A phenylalanine in a loop, directly after three acidic residues, was the most distinctive feature of this site on bacterial phosphinothricin acetyltransferase. The binder was a nanobody, and both chains were numbered sequentially, with no antibody numbering scheme. Structures and outcomes alike came from a prediction model, and nothing was measured at the bench.

Target sequence: MLVRTISDEDVNSITEIYNYYISETLATFETEIIIPNDMSERISKVKSNNLPWIVAEDDFGHVIGYAYATKWRERFAYRFSVEITVYLSATSTNKGAGTSLYKALFAELKLRNMHSVIGGITLPNAASVALHEKFGMVKVAHFKEVGFKNNQWLDVGYWQGAIPH

Starting nanobody: EVQLVESGGGLVQAGGFLRLSCELRGSTFDDQTYAWFRQAPGKEREFVAGMGDSTEYAEFVKGRFTISRDNAKSTVYLQMSSLKPEDTAIYFCARRETVRVGVLYRAYWYWGRGTQVTVSS

In the starting model, binder T33, F47, E56 and W109 surrounded that phenylalanine, target F60. In CDR3, R96 formed a salt bridge with target E57, while T98, L104 and Y105 lay along the target's N-terminal strand. This nanobody served as the initial working design.

Candidate 1 combined G50V and W109R, and predicted binding was much weaker. Binder G50 in CDR2 had only grazed target F60, whereas W109 in CDR3 had rested against it. The model could not place the candidate reliably. Crowding by valine and loss of the aromatic contact were both plausible causes, and neither edit was kept.

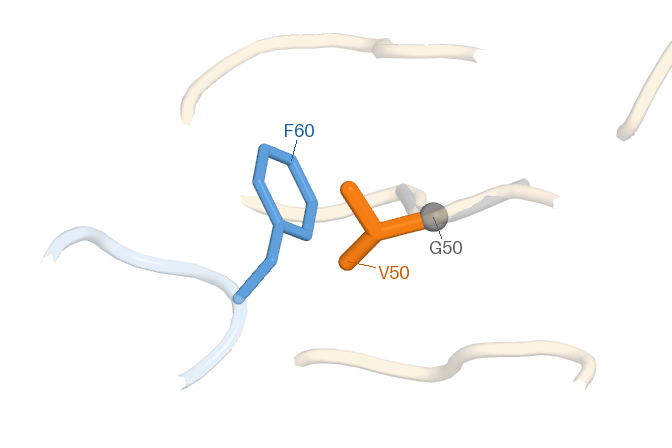
G50V beside target F60, overlaid on the earlier pose, with the old residue gray, the new one orange and the target blue. Each close-up shows one of several predicted models, with close polar atoms joined by dashes; a bond that most other predictions lack is treated as absent in the text.

Candidate 2, L104Y with W109V, was far less likely to bind, by the model. Binder L104 had nestled among target V3, R4, T5, I54 and E108. With no dependable new pose, the explanation was an inference: tyrosine may have been too large there, and valine too small to replace tryptophan against target F60. Both edits were dropped.

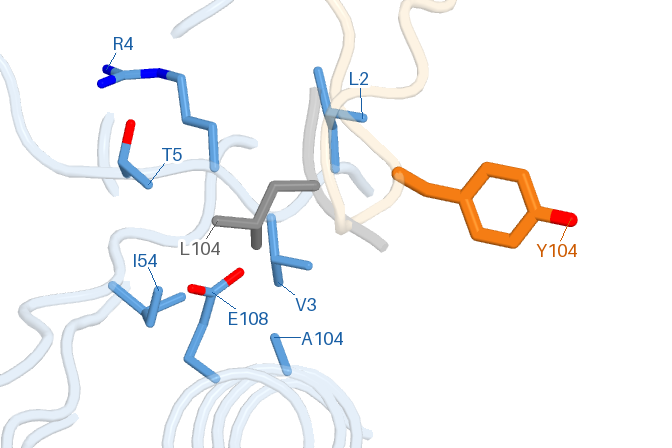
L104Y among target V3, R4, T5, I54 and E108.

The CDR3 edits R96K and A107W in candidate 3 were predicted to impair binding severely. Binder R96 had paired with target E57 despite the nearby positive charge of target R4, and binder A107 had brushed target L2, R4 and E57. The new arrangement was uncertain. Lysine preserved the charge but perhaps not the geometry, and tryptophan may not have fitted. The working design stood.

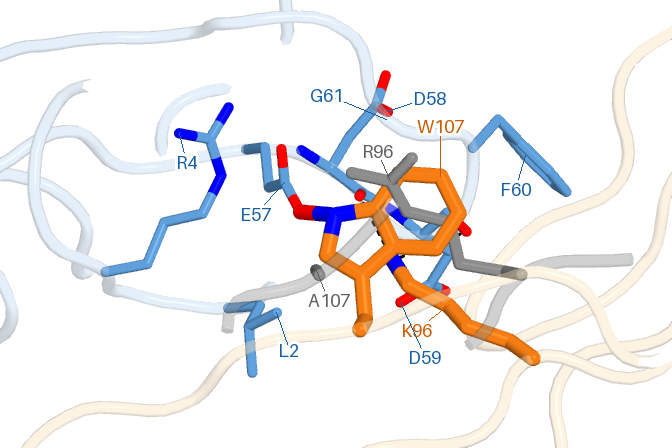
R96K and A107W with target L2, R4 and E57 through G61.

Candidate 4 paired G50V with Y105A and was strongly disfavored by the calculation. Binder Y105 had leaned on target L2 and shared a backbone hydrogen bond with target V3. Alanine could in principle keep that bond, so lost side-chain contact or crowding by V50 near target F60 seemed likelier causes, though no reliable pose confirmed either. The pair was discarded.

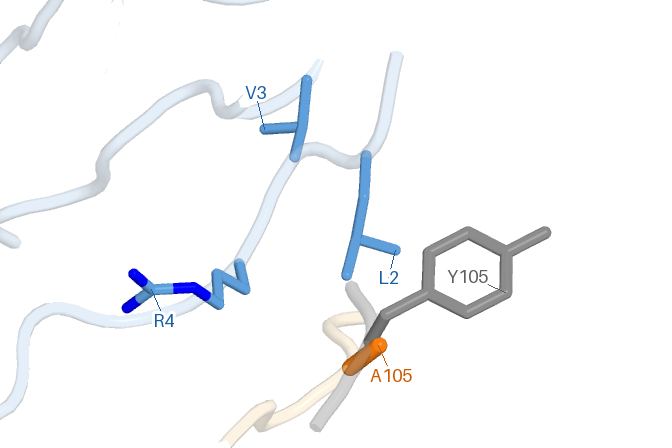
Y105A beside target L2, V3 and R4.

With Y105F and A107P, candidate 5 had much weaker predicted binding. Phenylalanine removed only a hydroxyl from the residue lying against target L2, while proline constrained the CDR3 backbone near target R4 and E57. A distorted loop was one possibility, but the model found no convincing placement and the edits were not separated. Neither was retained.

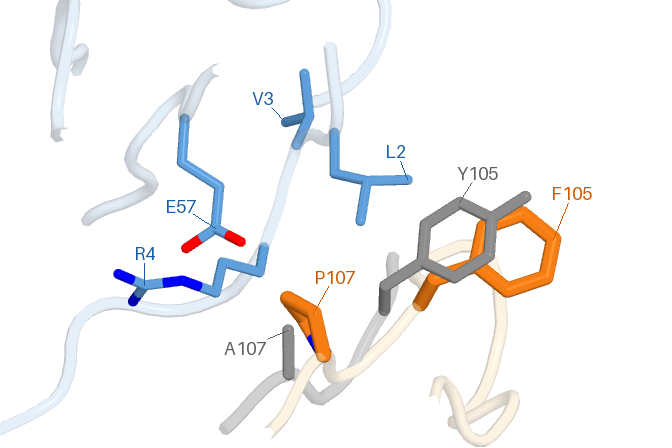
A107P and Y105F near target L2, V3, R4 and E57.

Candidate 6, G50V plus L104E, was predicted to weaken binding greatly. Its contacts could not be trusted, but glutamate would have put a negative charge where leucine had met the nonpolar V3 and I54 and acidic E108 of the target. Valine might again have crowded target F60. The working design was unchanged.

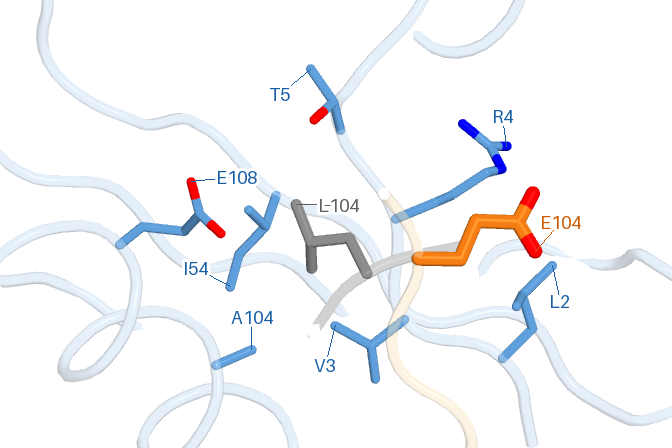
L104E with target L2 through T5, I54, A104 and E108.

G52V and W109V made candidate 7 much less likely to bind, by the model. Both positions had bordered target F60, G52 lightly from CDR2 and W109 more fully. No clear pose emerged. Adding a branched side chain while removing a broad ring may have spoiled the fit around the phenylalanine, and the edits were set aside.

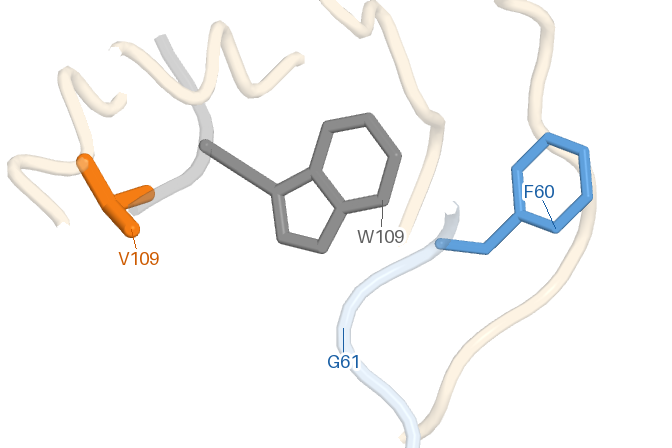
W109V beside target F60 and G61.

Candidate 8 carried S54D and L104V, and predicted binding was weaker. Binder S54 had skimmed target F60, so aspartate there may have been repelled by the acidic loop. Valine may also have fallen short of leucine's reach toward target V3 and I54. The pose was too uncertain to tell, and neither edit went forward.

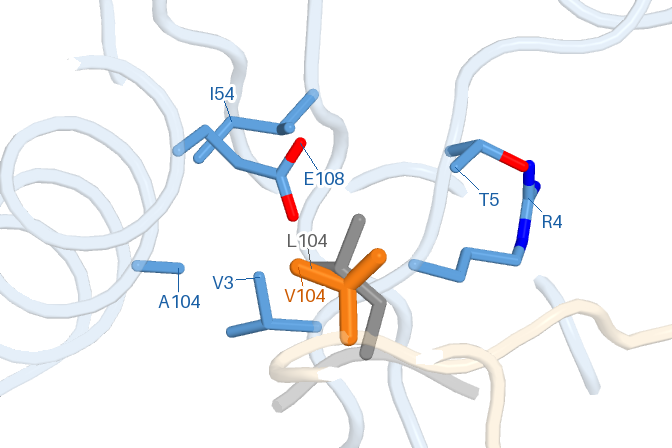
L104V among target V3, R4, T5, I54, A104 and E108.

Candidate 9, with V103L and A107V in CDR3, was heavily disfavored by the calculation. Binder V103 had touched a target helix at the target's own A107, while binder A107 had sat at the fringe of target L2, R4 and E57. Both edits added bulk, possibly more than these spots allowed, although no trustworthy structure showed it. They were rejected.

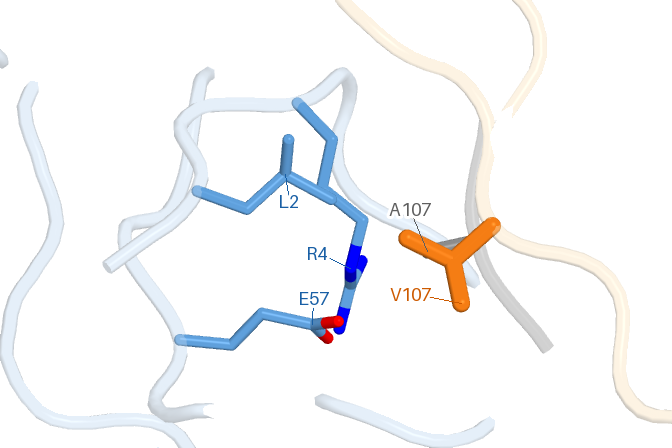
Binder A107V near target L2, R4 and E57.

R96Q and Y105I, in candidate 10, were predicted to impair binding sharply. The model settled on no firm pose. Neutral glutamine could not have preserved the salt bridge to target E57, and isoleucine, branched close to the backbone, may have sat poorly against target L2 and V3. The starting nanobody remained the working design.

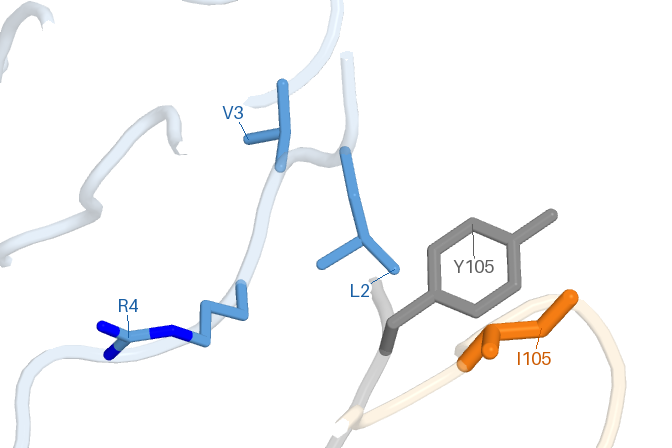
Y105I, overlaid on the earlier pose, beside target L2, V3 and R4.

Candidate 11 combined G52S and E56K in CDR2, and predicted binding was stronger. Binder E56 had held a negative charge close to target D58. Lysine turned that into a salt bridge, kept the contact with target F60 and the hydrogen bond to target H62, and also lay against H62. Serine, where glycine had hardly reached F60, now touched target D59 and F60 and hydrogen-bonded to D59. Both edits appeared to suit the acidic loop, and they entered the working design together.

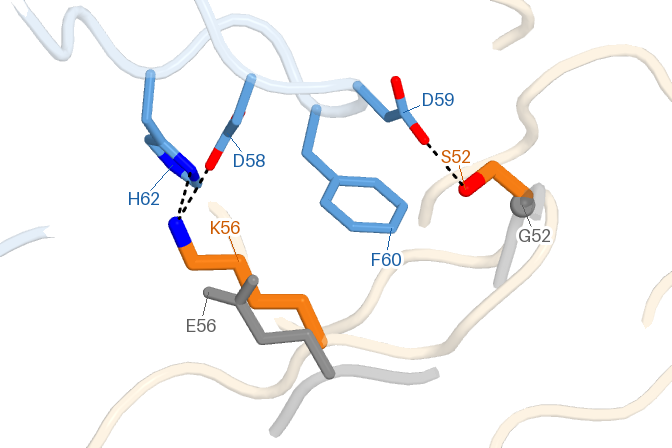
E56K and G52S with target D58, D59, F60 and H62.

Candidate 12, S54T with Y105S, was predicted to improve binding further. Threonine, like serine before it, only grazed target F60. Binder S105 kept the contact with target L2 and the backbone bond to V3, but not a backbone bond to target T5 that Y105 had made in the working design. Binder R96 also no longer sat close to target R4, which may have eased repulsion, though the contacts did not clearly explain the gain. The tyrosine ring seemed dispensable, and both edits were kept.

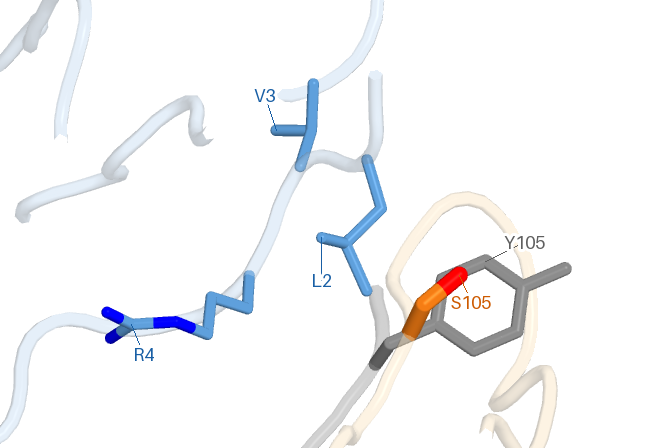
Y105S beside target L2, V3 and R4.

With S52I and W109Y, candidate 13 was far less likely to bind, by the model. Isoleucine lacked a hydroxyl to bond with target D59, and tyrosine offered target F60 a smaller ring than tryptophan had. Either could have mattered, since the new contacts were unresolved. The pair was dropped.

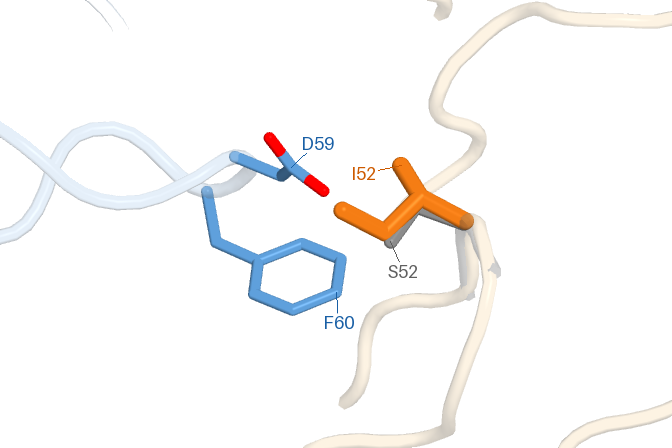
S52I, overlaid on the earlier pose, near target D59 and F60.

S52V and S105N in candidate 14 were predicted to weaken binding. Valine still met target F60 but lost both the contact and the hydrogen bond with D59. Asparagine touched target L2 and R4, hydrogen-bonded to the V3 backbone, and paired its own backbone with target T5 instead of V3. Elsewhere, binder T33 gained a bond to the target D59 backbone and L104 reached target T5, but R96 again neared target R4 and V103 left target A107. The added contacts apparently did not offset the losses and the repulsion, and the working design stood.

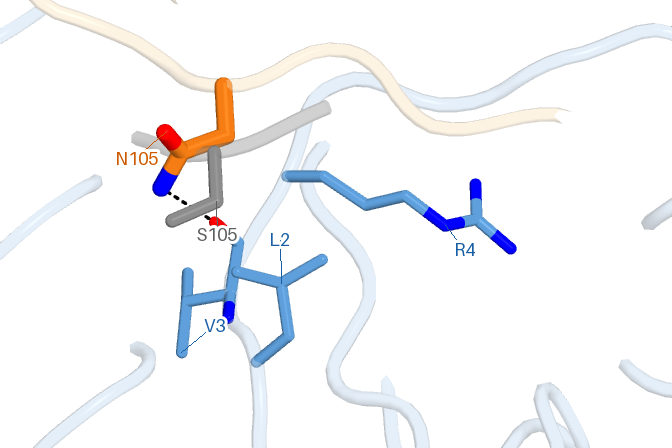
S105N beside target L2, V3 and R4.

Candidate 15, L104E with S105P, was strongly disfavored by the calculation. Binder L104 had been seated against target V3, R4 and I54, and S105 had paired with the V3 backbone. No credible pose remained. Charge in a partly nonpolar patch, or a rigid proline with no amide hydrogen, could have disrupted this stretch. Neither edit was adopted.

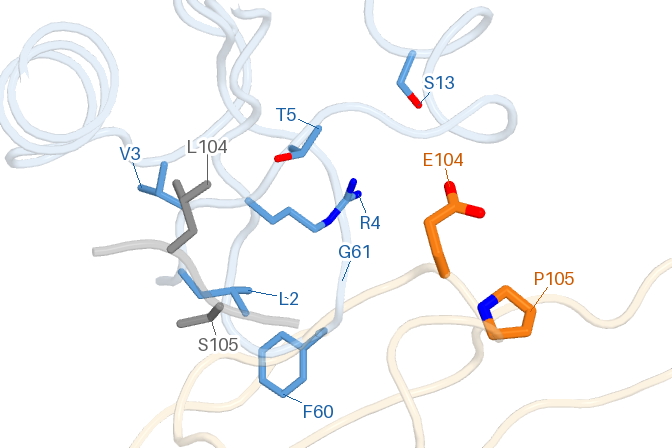
L104E and S105P, overlaid on the earlier pose, with target residues including L2 through T5.

Candidate 16 carried T98V and L101 in place of V101 (V101L), and was predicted to strengthen binding. In CDR3, valine 98 touched target L2 as threonine had, and trading a hydroxyl for a methyl may have suited that nonpolar neighbor. Position 101 made no consistent target contact before or after, and binder V103 lost its contact with target A107. The contacts left the gain largely unexplained. Both edits were carried forward.

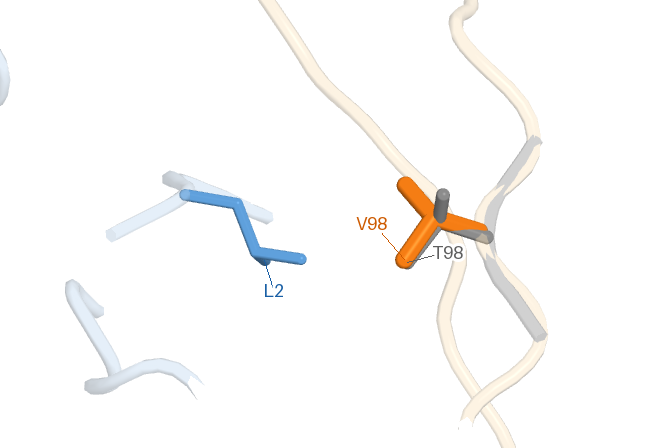
T98V beside target L2.

The best design overall held G52S, S54T, E56K, T98V, V101L and Y105S, and its predicted binding was much stronger than the starting nanobody's, with a confidently modelled interface.

Final nanobody: EVQLVESGGGLVQAGGFLRLSCELRGSTFDDQTYAWFRQAPGKEREFVAGMSDTTKYAEFVKGRFTISRDNAKSTVYLQMSSLKPEDTAIYFCARREVVRLGVLSRAYWYWGRGTQVTVSS

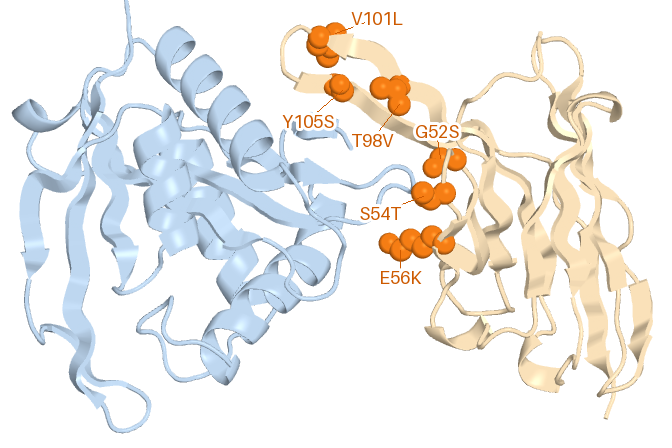
The final complex, with the target pale blue, the binder pale orange and the side chains that differ from the start as orange spheres.

The predictions favored a binder that enclosed target F60 with T33, F47, S52, K56 and W109 and complemented the acidic residues beside it: arginine at 96 for target E57, lysine at 56 for target D58, and a small hydrogen-bonding side chain at 52 for target D59. Along the target's N-terminal strand, they favored valine at 98 against L2, leucine at 104 against V3 and I54, and a backbone bond from 105 to V3, for which serine sufficed.

The changes to avoid in the binder appeared to be replacing R96, L104 or W109, enlarging G50 or A107, placing branched nonpolar residues at 52, and putting proline at 105. Because every candidate carried two edits, each of these preferences remained an inference from pairs.